The starting design was a 125-residue nanobody modelled against a bacterial protein with a HicB-like antitoxin domain.

Target: MNYKAVIHPEPDGGFWGEIPALAGCYSQGETVEELMVNLREAATGYLEVLRAEGRTPDPEVQILELAV

Starting nanobody: QVQLVESGGGVVQTGDSLMLSCTVSGHISGIIGEGWFRQTPRKQREFVAAIYSFSGRTIYGNSVKGRFTVSRDNAKNMVYLRMNSLKPEDTAVYFCAVTAIERDSSGRPRISAYWGQGTQVTVSS

This is the structural model for those sequences.
């Protein structure tokens, strides 16, 4: 299962990120590559908790372009 | 009914320390993690710190790494944010958040996210 991540640049450099389909799944990294590794690690632990509770992950969120 | 209440905010000087507390009223089962975010009037919500129950791992935003420490006291059902070496840039409303897997009346698991109302921290130069 693939999840979309939202990457936020931090003011002083580096990034934090989240996975919208996994509420509360956050991480941080000095580069986007490092952040993605850390998010994968956090998501793995998160998903283990979901499986232990008999829960399948929520459906993938949609990301759409909105012309303004 | 579950509510999160932050306390410990206030007005301090550059270089000071504060400790924020987050008290969970009511009962939350299946906690996955707790986190702290902050908000200024001109910026989107900024990630500060998080701690996961399943690993005990802590994560910090780059601007606070080395200065802030998040921790949890399971016996008191409290989450803390110790803030050292405060700077004017740390001025914000700080929110705690809790994510949990809880079971509804049918026994089905649901992901719940709880947020506090926030506590103001103001750091004078």
């Amino acid at each position: 299962m693939n999840y979309k991540a939202v990457i936020h640049p931090e003011p002083d450099g580096g990034f934090w990120g989240e996975i919208p389909a996994l509420a509360g799944c956050y991480s941080q990294g000095e580069t986007v590559e490092e952040l993605m590794v850390n998010l994968r690690e956090a998501a793995t632990g998160y998903l283990e908790v979901l499986r232990a509770e008999g829960r399948t992950p929520d459906p993938e969120v949609q990301i759409l372009e909105l012309a303004v | 009914q579950v509510q999160l209440v932050e306390s410990g905010g206030g007005v301090v000087q550059t270089g000071d320390s504060l400790m924020l507390s987050c008290t969970v009223s009511g009962h939350i089962s299946g906690i996955i993690g707790e986190g702290w975010f902050r908000q200024t009037p001109r910026k989107q919500r900024e990630f500060v710190a998080a701690i996961y129950s399943f690993s005990g791992r802590t994560i910090y935003g780059n601007s606070v790494k080395g200065r802030f420490t998040v921790s949890r006291d399971n016996a008191k059902n409290m989450v803390y944010l110790r803030m050292n070496s405060l700077k004017p840039e740390d001025t914000a409303v700080y929110f705690c958040a809790v994510t949990a897997i809880e079971r509804d009346s049918s026994g089905r698991p649901r992901i719940s996210a709880y947020w506090g109302q926030g506590t103001q921290v103001t750091v004078s130069s």

Residues are numbered sequentially along each chain. The binder's CDRs gathered around the target helix bearing Y46, V49, L50 and E53, while framework residues F37 and F47 lay against the target's strand residues W16 and Y26. All structures were predicted, and every binding outcome was computed from them rather than measured. Each design was compared with the reference, the best design up to that point.

## Design 1: T99S+I111F

In CDR3, T99 rested on the target's A23 and G24, and I111 on its Y46 and L50. The bottom line on T99S+I111F was much poorer predicted binding. No reliable pose emerged. Phenylalanine may have crowded the helix, but this design could not separate the edits.

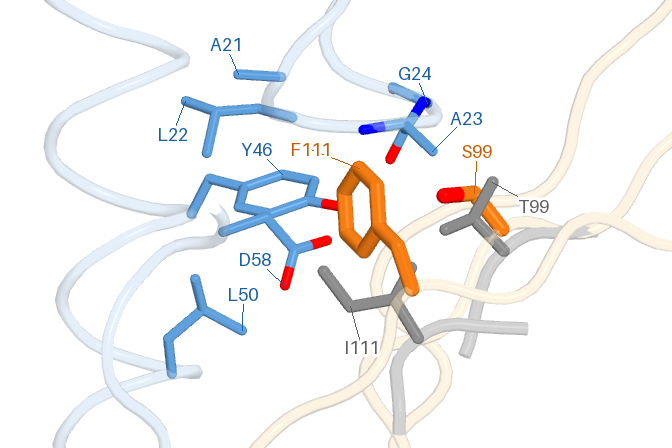
T99S+I111F laid onto the earlier pose near target A23, G24, Y46 and L50, with old side chains gray, new ones orange and target residues blue. Here and below, any dashes link polar atoms that lie close in one sampled model; the text goes by what most predictions agree on, which may be fewer bonds.

## Design 2: R110N

R110, in CDR3, only grazed the target's R55. What R110N did to predicted binding was strengthen it, and this design became the reference. Asparagine also just brushed R55, so the gain may have come from removing a positive charge near another.

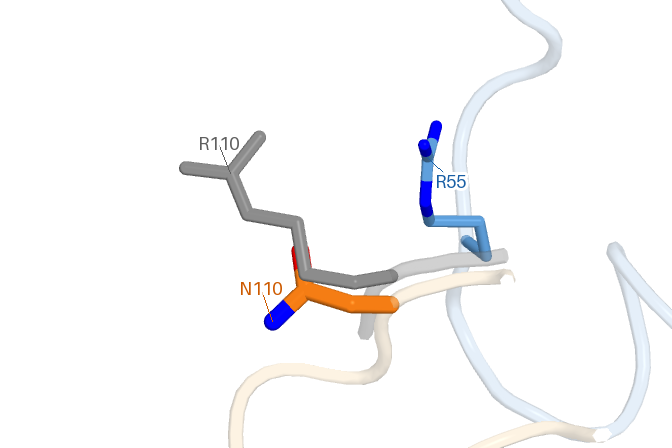
R110N beside target R55.

## Design 3: S29G+R103E

S29 in CDR1 lightly touched the target's E53, while R103 in CDR3 formed a salt bridge with it and hydrogen-bonded to its backbone. With S29G+R103E, predicted affinity fell sharply. Neither new residue held a steady contact. Replacing a salt bridge with like charges was a plausible cause, though glycine may have contributed.

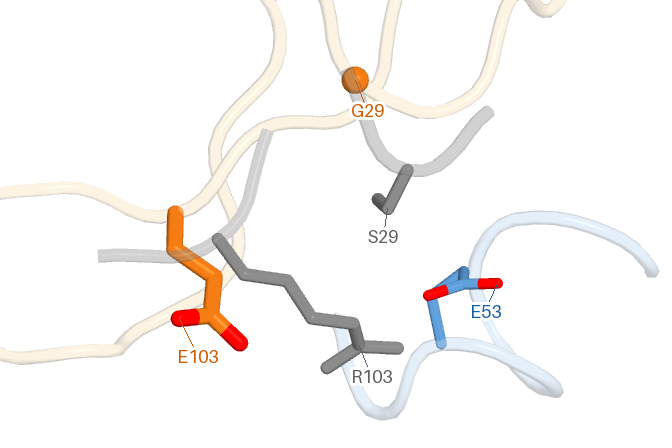
S29G+R103E near target E53.

## Design 4: Y52F

Y52, in CDR2, hydrogen-bonded to the backbone of target Y26 and leaned on A42. Introducing Y52F greatly decreased predicted affinity. Phenylalanine still packed against both residues but lacked the hydroxyl, suggesting that the hydrogen bond was an important anchor.

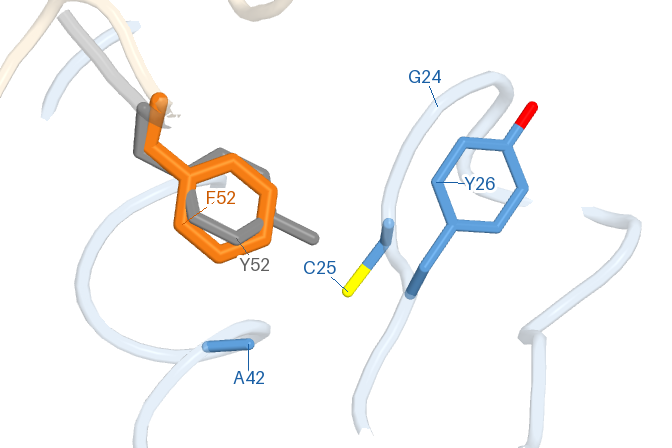
Y52F with target Y26 and A42.

## Design 5: T99S

In the reference, T99 made only glancing contact with the target's A23, G24 and Y46. The modelled complex suggested that T99S left binding about the same, and the edit was not kept. Serine hydrogen-bonded to Y46 and the A23 backbone, without evident net benefit. This tolerance pointed to I111F as the likelier problem in design 1.

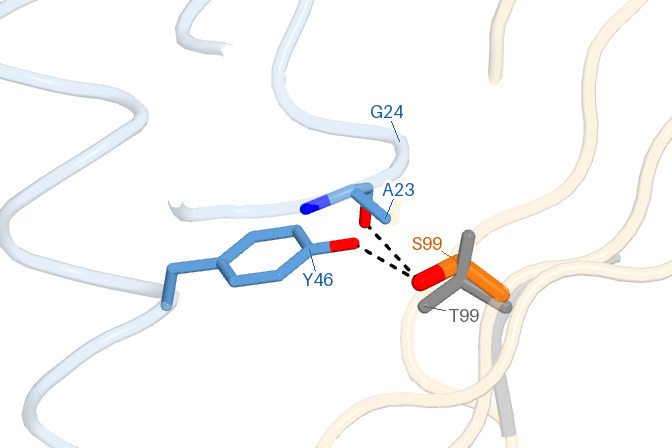
T99S among target A23, G24 and Y46.

## Design 6: F54Y

F54, in CDR2, lay across the target helix at G45, Y46 and V49. The bottom line on F54Y was poorer predicted binding. Tyrosine gained a hydrogen bond to the A42 backbone but stopped packing on Y46. Accommodating the hydroxyl may have shifted the ring from its best position.

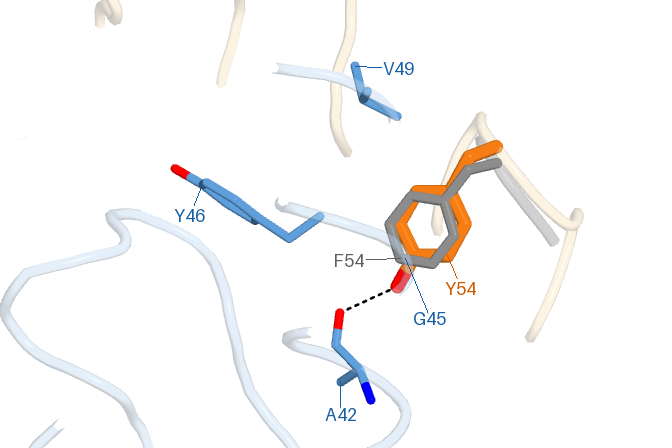
F54Y against target A42, G45, Y46 and V49.

## Design 7: I101T

I101, in CDR3, packed against the target's L50 and E53. What I101T did to predicted binding was weaken it severely. The model found no dependable pose, perhaps because a polar hydroxyl suited this largely hydrophobic contact poorly.

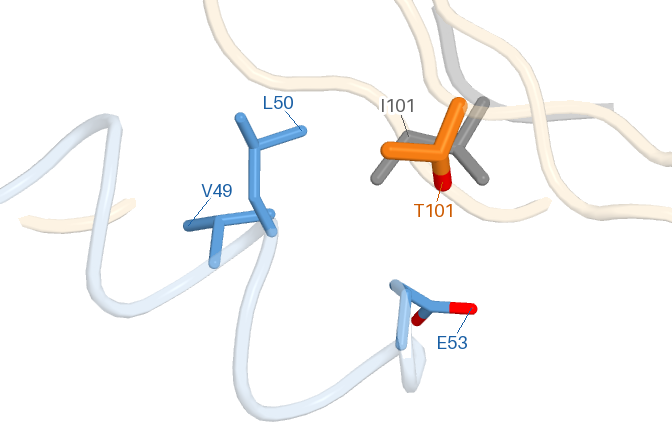
I101T near target V49, L50 and E53.

## Design 8: F54V

F54 covered the target's G45, Y46 and V49. With F54V, predicted affinity dropped steeply. Valine kept only the V49 contact. Glycine leaves an open patch on a helix, which a flat ring can cover and a short, branched side chain probably could not.

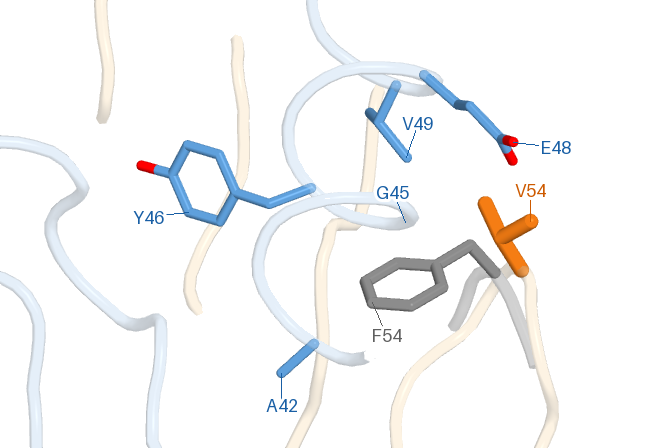
F54V beside target G45, Y46 and V49.

## Design 9: S29N

S29 sat at the edge of the interface, just reaching the target's E53. Introducing S29N decreased predicted affinity. Asparagine made no steady target contact. So small a contact change hardly explained the loss, and serine may instead have helped shape CDR1.

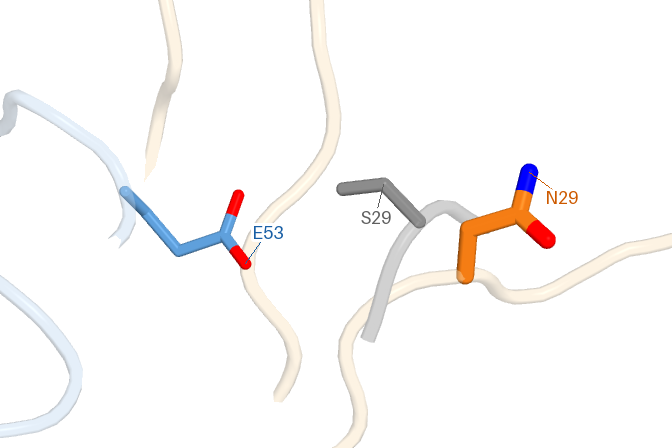
S29N near target E53.

## Design 10: F54K+T99Y

F54 packed on the target's G45, Y46 and V49, while T99 skimmed A23, G24 and Y46. The modelled complex suggested that F54K+T99Y loosened binding greatly. No convincing pose remained. Either a charge on the hydrophobic patch or a bulky ring at 99 could have been responsible.

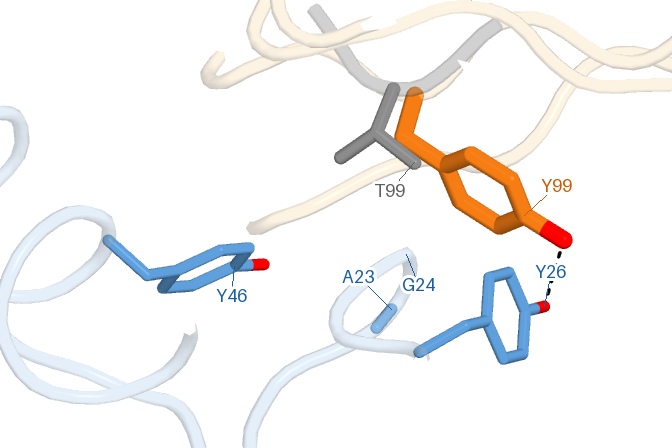
T99Y, one of the two edits, near target A23, G24, Y26 and Y46.

## Design 11: F54S

The F54 ring spanned the target's G45, Y46 and V49. The bottom line on F54S was weaker predicted binding. Serine scarcely reached V49, and the binder's Y52 lost its packing on A42, so the ring may also have supported its neighbour. The contacts did not explain why serine cost less than valine.

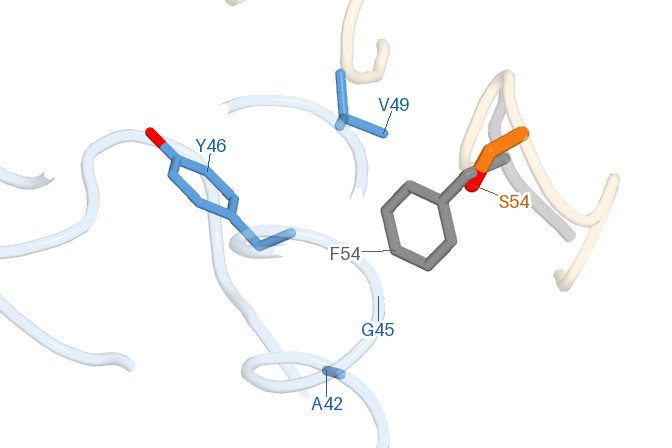
F54S with target A42, G45, Y46 and V49.

## Design 12: Y52I

Y52 touched the target's A42 and hydrogen-bonded to the Y26 backbone. What Y52I did to predicted binding was weaken it drastically. The pose became uncertain. Like phenylalanine, isoleucine could not supply that hydrogen bond, and it lacked the ring's reach too.

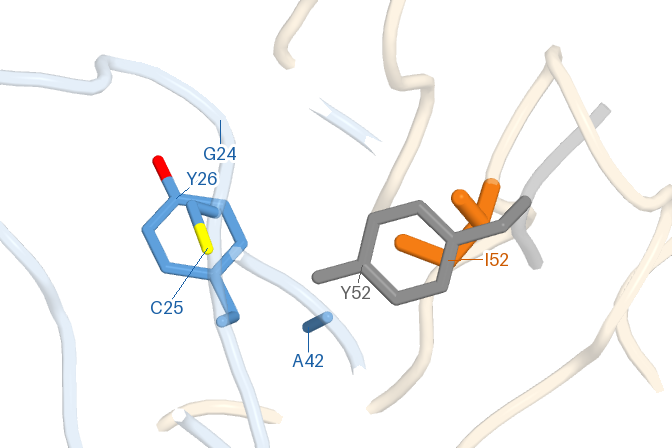
Y52I near target Y26 and A42.

## Design 13: S29K+R57Y

S29 grazed the target's E53, and R57 in CDR2 formed a salt bridge with its E41. With S29K+R57Y, predicted affinity fell a long way. Lysine found no stable partner, and tyrosine only brushed target S27. The lost salt bridge probably mattered, but position 29 had also proved sensitive.

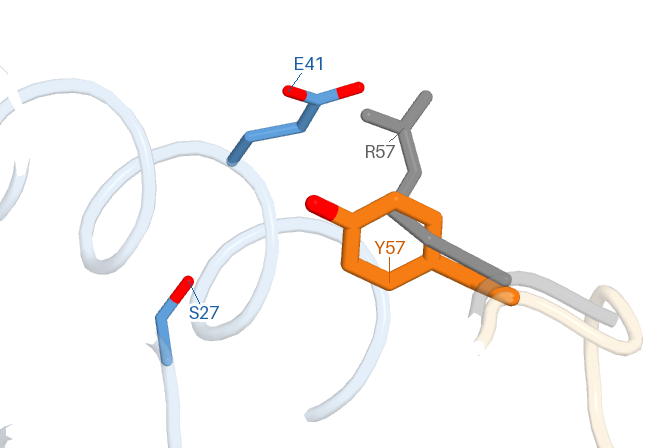
R57Y, one of the two edits, near target S27 and E41.

## Design 14: T99S+I111V

T99 lightly met the target's A23, G24 and Y46, and I111 packed on its L50 and R55. Introducing T99S+I111V left predicted affinity essentially unchanged, and the pair was not kept. Serine bonded to the A23 backbone, while valine packed on Y46 and L50. Position 111 seemed to accept a smaller aliphatic residue more readily than an aromatic one.

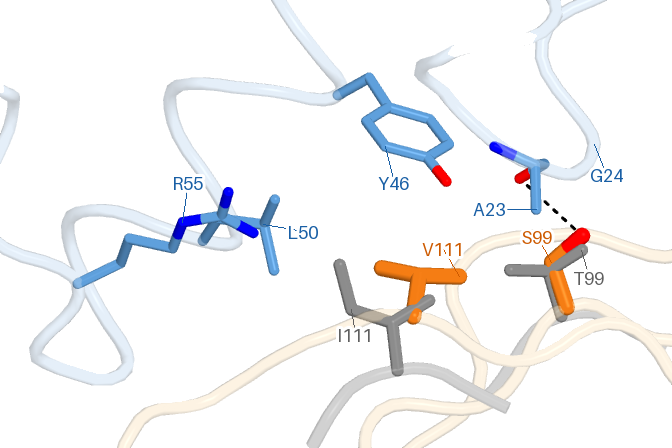
T99S+I111V with target A23, Y46, L50 and R55.

## Design 15: I32W

I32, in CDR1, rested against the target's Y46. The modelled complex suggested that I32W made binding far looser. No trustworthy pose was found, and the large indole probably lacked room beside the helix.

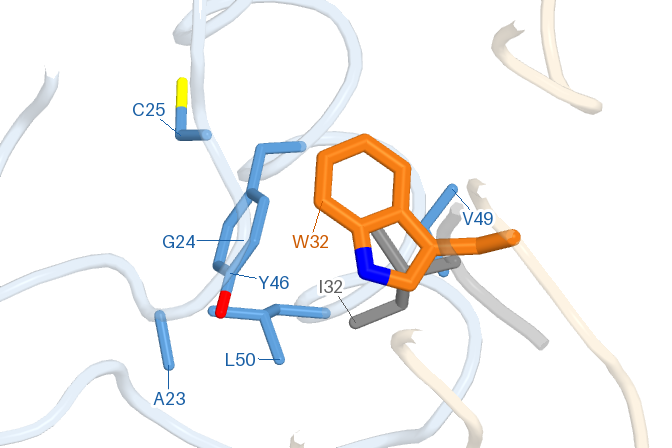
I32W near target G24, Y46, V49 and L50.

## Design 16: G30R

G30, in CDR1, had no lasting contact with the target. The bottom line on G30R was improved predicted binding, and it joined R110N in the reference. Arginine packed on target V49 and E53. Its long chain likely added contact surface while bringing positive charge toward the glutamate.

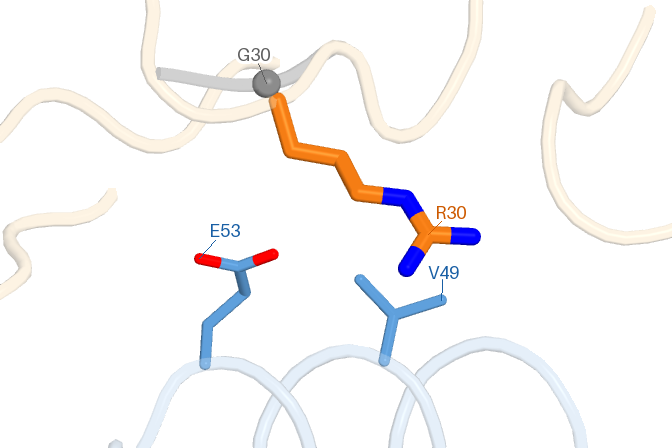
G30R beside target V49 and E53.

## Design 17: I101V

I101 lay against the target's L50 and E53. What I101V did to predicted binding was leave it much as it was, so isoleucine stayed. Valine kept the E53 packing but lost L50. Because valine and threonine are similar in size, polarity was the likelier fault in I101T.

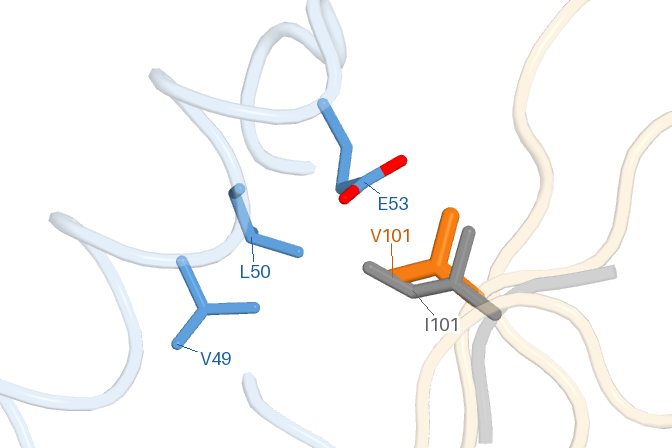
I101V near target V49, L50 and E53.

## Design 18: G33S+T99S

G33 in CDR1 made no steady target contact, and T99 only skimmed the target's A23, G24 and Y46. With G33S+T99S, predicted affinity rose, and both edits were kept. S33 hydrogen-bonded to the G24 backbone, and S99 to Y46 and the A23 backbone. The binder's A50 and Y52 also gained packing on target Y26 and C25, respectively. T99S had been neutral earlier, hinting at G33S or cooperation between the serines, but G33S was never tried alone.

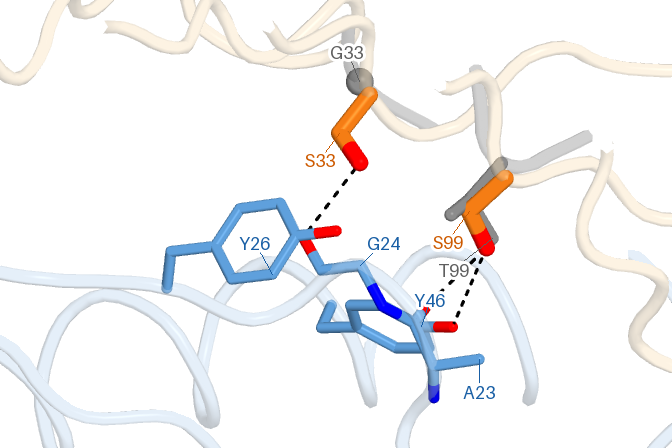
G33S+T99S with target A23, G24, Y26 and Y46.

## The resulting nanobody

The best design overall carried G30R+G33S+T99S+R110N. It was predicted to bind far better than the start, with a confidently modelled interface in which R30 also formed a salt bridge with target E53.

Final nanobody: QVQLVESGGGVVQTGDSLMLSCTVSGHISRIISEGWFRQTPRKQREFVAAIYSFSGRTIYGNSVKGRFTVSRDNAKNMVYLRMNSLKPEDTAVYFCAVSAIERDSSGRPNISAYWGQGTQVTVSS

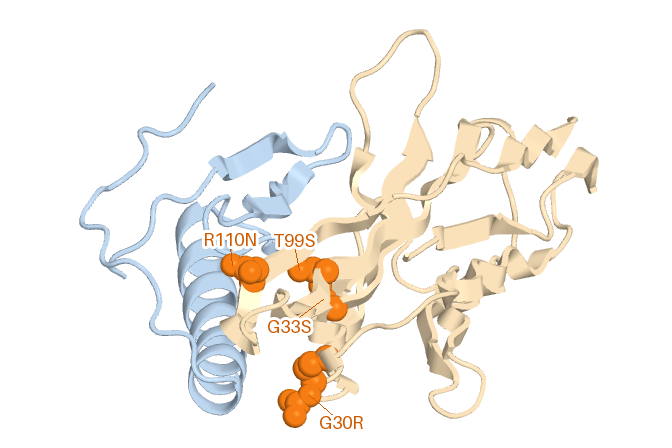
The final complex, with the target pale blue, the binder pale orange and the changed side chains as orange spheres.

## What the target wants

On the target helix, the predictions favored phenylalanine at binder position 54 and medium aliphatic side chains at 32, 101 and 111. Along the target's A23 to Y26 backbone, they favored hydrogen-bond donors: tyrosine at 52 and the paired serines at 33 and 99. Arginines at 30 and 103 complemented target E53, as R57 did E41, while neutral asparagine was preferred at 110, near target R55. The binder's F37 and F47 covered target W16 and Y26 in both the first and final models, but were never varied.

The predictions argued against replacing F54 or S29, removing the hydroxyl at 52, or making 101 polar. They also disfavored a bulky aromatic at 32 and probably at 111 and, on the weaker evidence of paired edits, giving up the salt bridges at 57 and 103.